# Shaping a minibinder against a Clostridium DUF3168 protein

The target was a DUF3168 domain-containing protein from Clostridium.

Target sequence: MIPFLIELTKEFKKVCKESYLEINTSEKVIYPYLTFSYSSEILENKREGFYIEVDIFDSCGADTLKLEQLTEDIRQHFLKSSILTEKVLLQFKVGSRRMIPTTNKHIKRRWLQLYCKVDWRE

Starting minibinder sequence: MNFTDVSLKEFLKSVDFLGERQGFTKEEVEKLKREGKKAKKDKESRYYKLTLPDGNNVYFRFIQ

The two are predicted to dock like this:
């Protein structure tokens, strides 16, 4: 589990400096930021599939161009991406993308689903 | 682009692992090992791109 989370967090931070597991716990919220969460299924011995949900938040009001570009940059970063380390092989796929309505018209939210097949080297 | 920094020993071990988990034949594993060894000897690049069955790539960079 830990080798997967380490690599996943590194990858998110390459495309969005403000990347957090589950919830943004920073003292001062900096936009844009993303949060990610996961669930998993055992596929076979030493092989596990992770469903990763990404929420991207920006304080941009009506002009969402930068948010749309960030969301696309994240999607492209993971498209057909593979990572091999001493502990794991990660193979990413991208899934659905959605706009999520908010009650605050100054905060916009996008949602992205990723999938990661993990092969444990142990 | 994410490189996996490897010695020759680590590269060979990684190809064995990939062969097991990605379903390469013994012949395919040996071919990949030969190609990686050749790439390591190329002083100008010292990189090897290994394509997985799903079309994704693993990029090795040979370190001293």
């Amino acid at each position: 589990m830990i080798p997967f989370l380490i690599e996943l967090t590194k990858e998110f931070k390459k495309v969005c400096k403000e990347s957090y597991l589950e919830i943004n716990t920073s003292e001062k919220v900096i936009y844009p930021y993303l949060t990610f969460s996961y669930s998993s299924e055992i596929l076979e011995n030493k092989r596990e599939g992770f469903y990763i949900e990404v929420d991207i938040f920006d304080s941009c009001g009506a002009d969402t161009l930068k948010l749309e570009q960030l969301t696309e940059d994240i999607r492209q970063h993971f498209l057909k991406s593979s990572i091999l380390t001493e502990k794991v092989l990660l193979q990413f796929k991208v899934g659905s993308r959605r706009m999520i309505p908010t009650t605050n018209k100054h905060i916009k939210r996008r949602w992205l689903q990723l999938y990661c097949k993990v092969d444990w080297r142990e | 682009m994410n490189f996996t920094d490897v010695s020759l020993k680590e590269f060979l071990k990684s190809v064995d692992f990939l062969g097991e988990r990605q379903g390469f034949t013994k012949e395919e594993v040996e071919k990949l090992k030969r190609e990686g060894k050749k790439a390591k000897k190329d002083k100008e690049s010292r990189y090897y791109k290994l394509t997985l069955p799903d079309g994704n790539n693993v990029y090795f960079r040979f370190i001293q």

Every structure and binding outcome here was computed, with no laboratory measurement behind it.

## The binder's first helix and first strand

With Q22M applied to the starting design, predicted binding to the target was sharply reduced. Gln22, in binder helix 1, had formed a hydrogen bond with target Gln91. Methionine lacks the amide that made this bond, a plausible cause, but the mutant could not be placed reliably on the target, so its contacts were unknown. The starting design remained the template, meaning the best design so far and the basis for the next mutant.

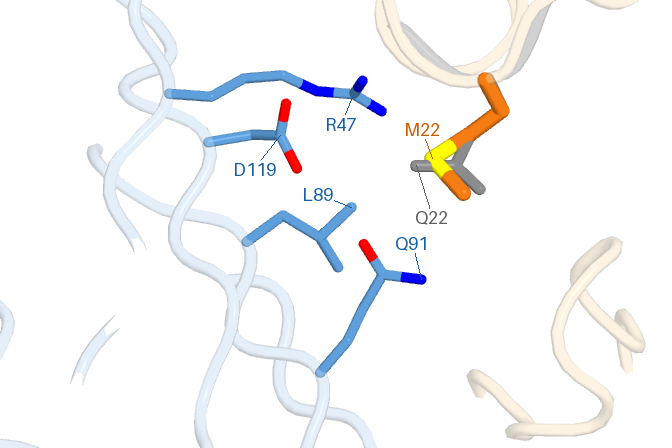
Q22M with target Arg47, Leu89, Gln91 and Asp119, showing the old side chain in gray, the new one in orange and target residues in blue. Each close-up shows one of several predicted models, with close polar atoms joined by dashes; only those that persist from model to model count as bonds in the text.

Applied to the template, T4Y was predicted to favor binding. In binder strand 1, Thr4 had rested against target Leu84 and hydrogen-bonded to its backbone. Tyrosine gave up that bond but lay along target Leu84, Thr85 and Glu86, with hydrogen bonds to the Glu86 backbone and to Arg121. Elsewhere, binder Glu10 no longer sat near the similarly negative target Glu86, and binder Asn56 lost its bond to target Ser82. Broader packing and less repulsion may both have helped. T4Y was carried forward.

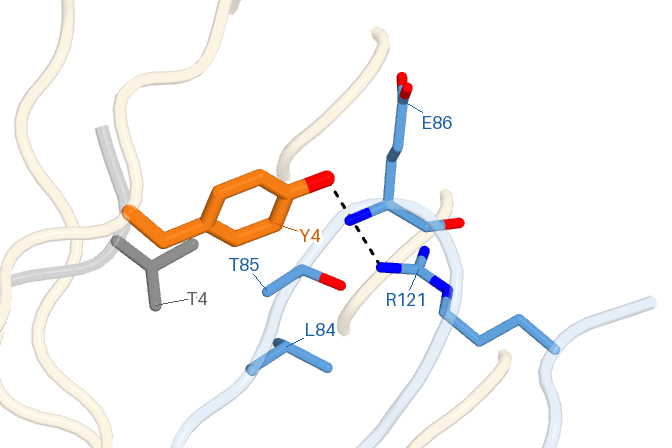
T4Y with target Leu84, Thr85, Glu86 and Arg121.

When Q22H was introduced into this new template, modelled binding weakened. His22 only grazed target Leu89 and Gln91, without glutamine's hydrogen bond to the latter. Binder Arg21 also lost contact with target Lys46, although binder Asn56 regained its bond to target Ser82. Histidine can form hydrogen bonds, but its rigid ring probably could not match the reach and orientation of the amide. Gln22 stayed.

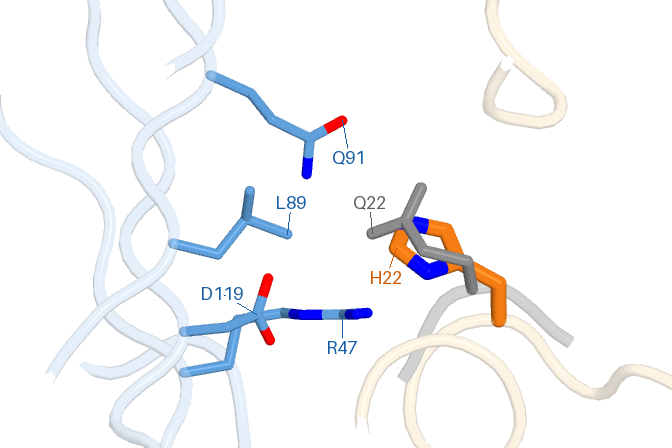
Q22H with target Arg47, Leu89, Gln91 and Asp119.

## Strand 3, the loop before it and the helix face

For the N56E mutant, computed binding deteriorated severely. Asn56, in binder strand 3, had leaned on target Lys80. Glutamate did the same, but formed no salt bridge despite the opposite charges, and binder Leu52 lost its contact with target Gln91. An unpaired charge at an interface can be costly, though these modest contact changes did not fully explain so large a drop. The substitution was discarded.

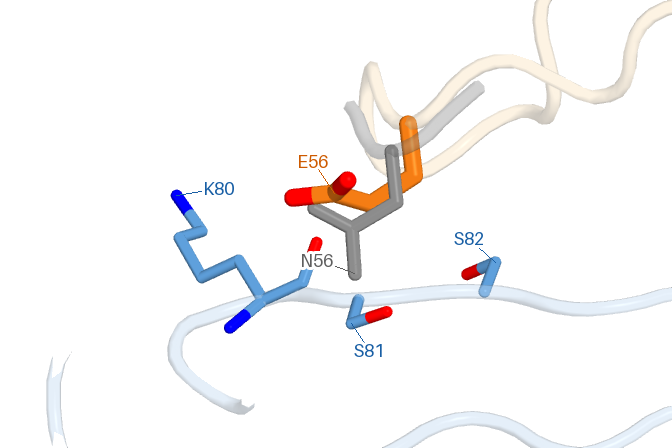
N56E with target Lys80, Ser81 and Ser82.

L18V was tried, and binding held about steady, per the model. Leu18, in binder helix 1, had only brushed target Leu84 and Leu89, and the smaller valine brushed just Leu84. Binder Phe17 gained contact with target Trp120 and binder Asn56 bonded to target Ser82, while binder Arg21 came away from target Lys46. So lightly engaged a side chain probably had little to lose from trimming. The template kept Leu18.

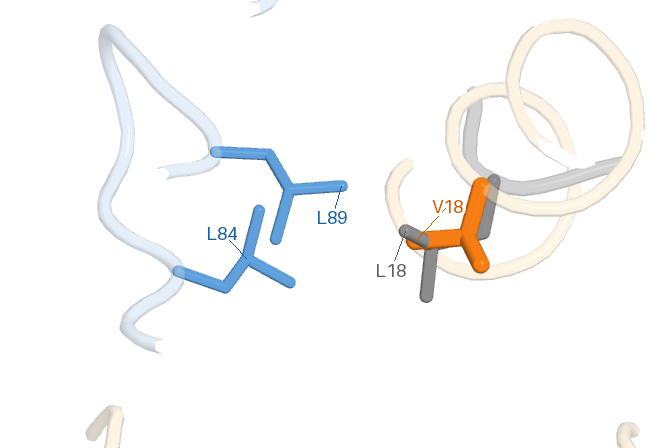
L18V with target Leu84 and Leu89.

With D54Y applied, expected binding was reduced. Asp54, in the binder loop between strands 2 and 3, had hydrogen-bonded to target Gln91, whereas tyrosine found no lasting partner. New hydrogen bonds ran from binder Asn56 to the backbone of target Lys80 and Ser81, and from the backbone of binder Asn57 to target Ser82. They apparently did not make up for the loss, and Asp54 was retained.

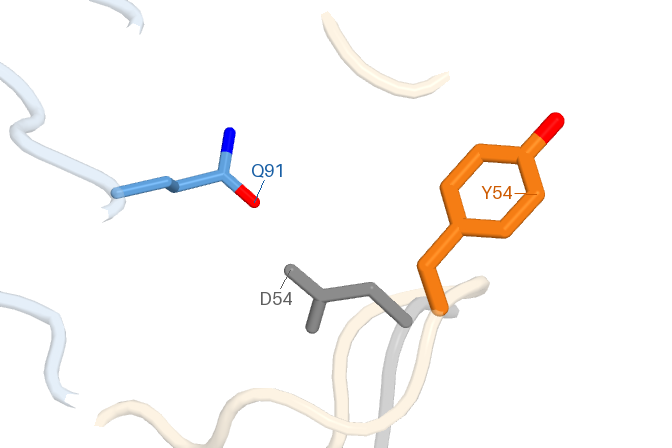
D54Y with target Gln91.

Applied to the template, S14W strongly disfavored predicted binding. Ser14, in binder helix 1, had made a hydrogen bond to target Arg121. No trustworthy bound arrangement emerged with tryptophan, leaving no new contacts to compare. The large indole may simply not have fitted where a small hydroxyl had served. Ser14 stayed.

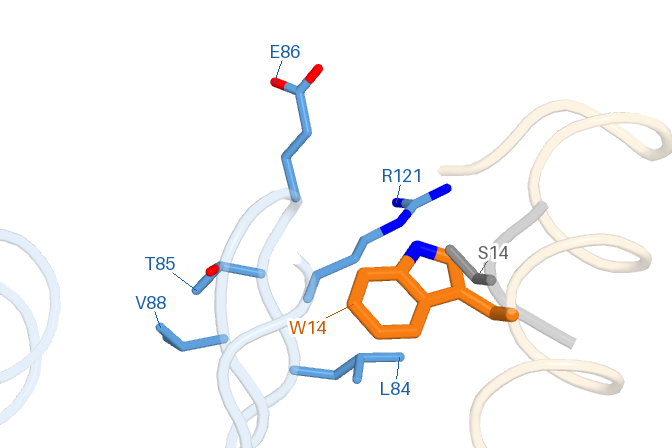
S14W with target Leu84, Thr85, Glu86, Val88 and Arg121.

When N56S was introduced into the template, modelled binding improved. This strand 3 position traded its contact with target Lys80 for a hydrogen bond to target Ser82. Asparagine had made that bond in only some designs, and glutamate had not made it, which suggested that a short, neutral hydroxyl suited the distance to the target strand better. N56S joined T4Y in the template.

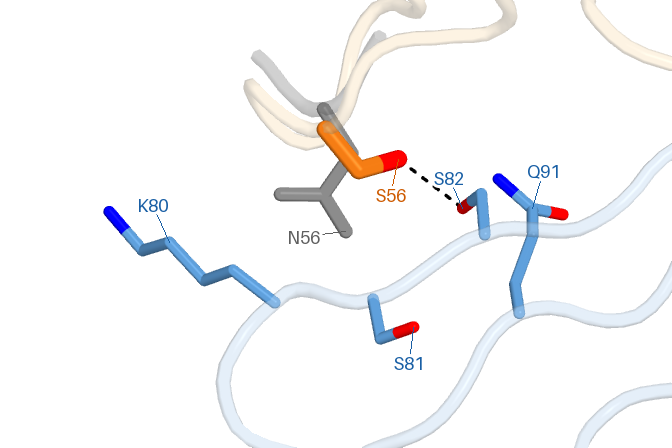
N56S with target Lys80, Ser81, Ser82 and Gln91.

## Strands 1 and 2

For the Y4F mutant, predicted binding persisted essentially unchanged. Phenylalanine still lay along target Leu84, Thr85 and Glu86, but lacked tyrosine's hydrogen bonds to the Glu86 backbone and Arg121. Binder Gln22 gained contact with target Leu89. Because this substitution removed only the hydroxyl, it implied that packing supplied most of tyrosine's benefit. Hydrogen bonds often add little when water can satisfy the same groups. Tyr4 remained.

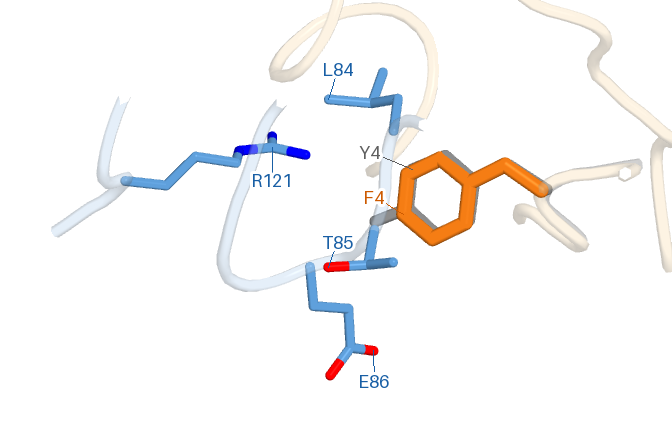
Y4F with target Leu84, Thr85, Glu86 and Arg121.

Y4I was tried next, and binding dropped, per the model. Isoleucine touched target Leu84 and Thr85 but lost the interactions with Glu86 and Arg121, and binder Glu10 again sat close to target Glu86. Like the original threonine, isoleucine branches right next to the backbone, a shape that may have covered this surface less well. It was not kept.

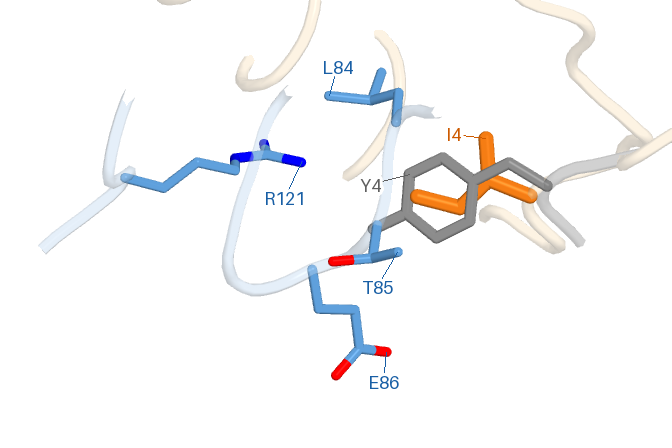
Y4I with target Leu84, Thr85, Glu86 and Arg121.

With L52H applied, computed binding was greatly reduced. Leu52, in binder strand 2, had nestled against target Leu89 and Gln91, while the histidine mutant had no dependable docked position. A flat, polar ring was probably a poor substitute for an aliphatic side chain beside the target's leucine. The template kept Leu52.

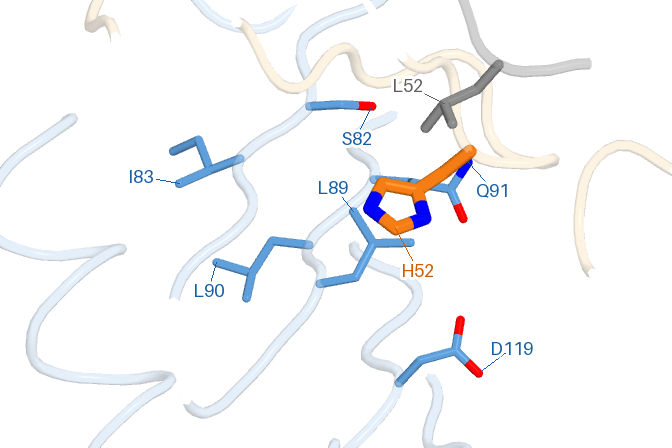
L52H laid onto the earlier design's pose, with target Ser82, Ile83, Leu89, Leu90, Gln91 and Asp119.

Applied to the template, Y4L was predicted to be roughly neutral for binding. Like isoleucine, leucine contacted target Leu84 and Thr85 and gave up Glu86 and Arg121. This time, however, the repulsion involving binder Glu10 did not return, and binder Asn2, Leu18 and Val58 gained contacts with target Ile83, Leu84 and Ser82, respectively. An aromatic ring therefore seemed optional, and leucine's more distant branch point may have let the surfaces settle together. With no clear gain, Tyr4 stayed.

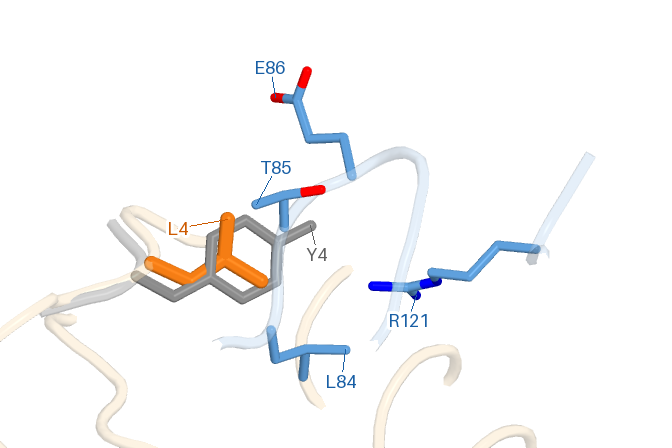
Y4L with target Leu84, Thr85, Glu86 and Arg121.

## Around target Leu84 and Gln91

When F17Q was introduced into the template, modelled binding was much weakened. Phe17, in binder helix 1, had spanned target Leu84, Leu89, Asp119 and Arg121. The mutant's position on the target was too uncertain to assign contacts, but a smaller, polar glutamine presumably could not cover the leucines as the ring had. Phe17 was retained.

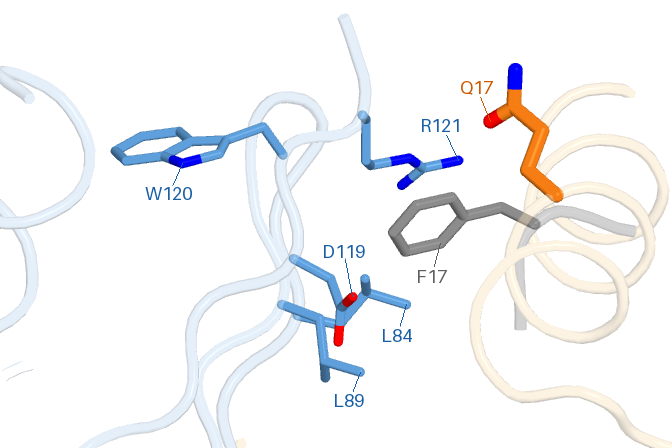
F17Q laid onto the earlier design's pose, with target Leu84, Leu89, Asp119, Trp120 and Arg121.

For the Y4K mutant, expected binding deteriorated steeply. Lysine kept contact with target Leu84 and formed a salt bridge with Glu86, but lost tyrosine's hydrogen bonds and its packing against Thr85 and Glu86. Binder Glu10 was also back near target Glu86. The charge pair apparently could not replace nonpolar coverage of this target loop, and the substitution was discarded.

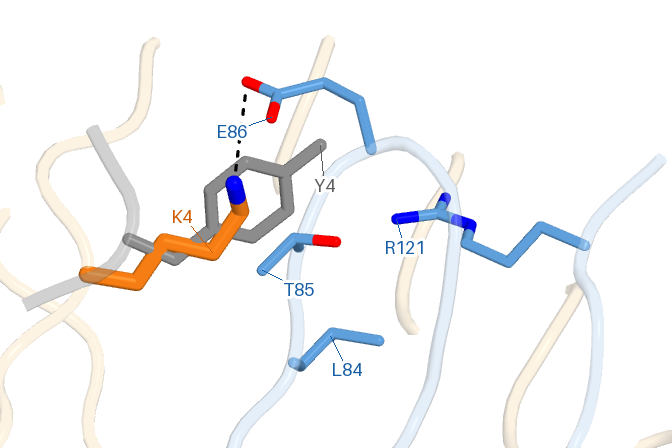
Y4K with target Leu84, Thr85, Glu86 and Arg121.

D54Y was tried again, now with Ser56 in the template, and binding fell, per the model. As before, the binder loop lost its hydrogen bond to target Gln91 and tyrosine made no stable contact in return. Binder Gln22 lost its bond to Gln91 as well. A similar result on both templates strengthened the case for Asp54, which stayed.

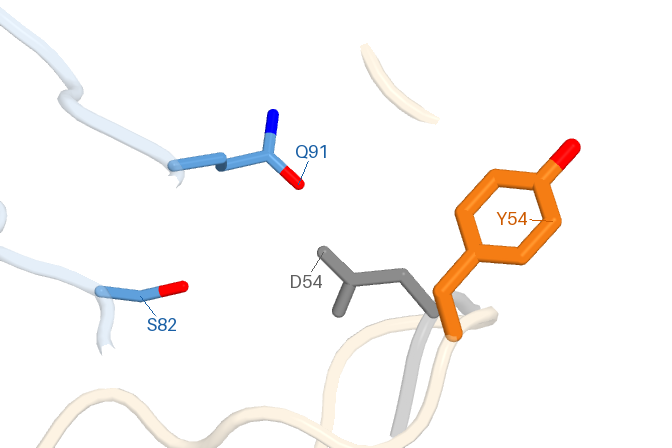
D54Y with target Ser82 and Gln91.

With F17Y applied, predicted binding was reduced. Tyrosine kept phenylalanine's contacts with target Leu84, Leu89, Asp119 and Arg121 and added a hydrogen bond to Asp119. Target Leu89 lost contact with binder Leu18 and gained it with binder Gln22. The contacts alone did not explain the decline, though burying the hydroxyl may have cost more than its bond repaid. Phe17 remained.

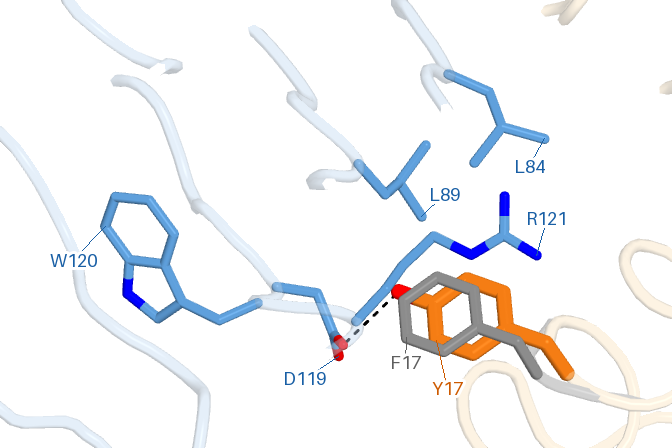
F17Y with target Leu84, Leu89, Asp119, Trp120 and Arg121.

## The whole interface

The best design overall carried T4Y and N56S. It was predicted to bind far better than the starting design, and its interface was modelled with confidence.

Final sequence: MNFYDVSLKEFLKSVDFLGERQGFTKEEVEKLKREGKKAKKDKESRYYKLTLPDGSNVYFRFIQ

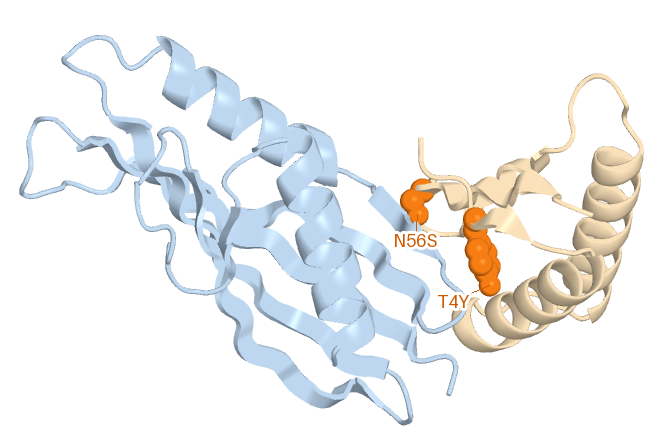
The final complex, with the target in pale blue, the binder in pale orange and the T4Y and N56S side chains as orange spheres.

The predictions favored a binder that covered target Leu84 and Leu89 with nonpolar side chains. Binder Phe17 and Leu52 did this, and each more polar replacement fared worse, while Leu18 tolerated valine. Binder position 4 did best with tyrosine, phenylalanine or leucine, all sizeable, largely hydrophobic and unbranched next to the backbone.

Around that patch, the predictions favored polar groups of suitable length: binder Gln22 and Asp54 for target Gln91, binder Ser14 for target Arg121, and binder Ser56 for target Ser82. Other contacts went untested, including binder Val58 and Phe60 against target Leu84, the salt bridge from binder Arg21 to target Asp119, and the hydrogen bonds from binder Asn2 to target Glu11 and Lys14.

In the binder, the predictions argued against threonine, isoleucine or lysine at position 4, bulky rings at 14 or 54, added polarity at 17 or 52, loss of the amide at 22, and glutamate at 56. Where a ring already packed against target Leu84, they favored preserving that nonpolar fit over adding a hydrogen bond or salt bridge.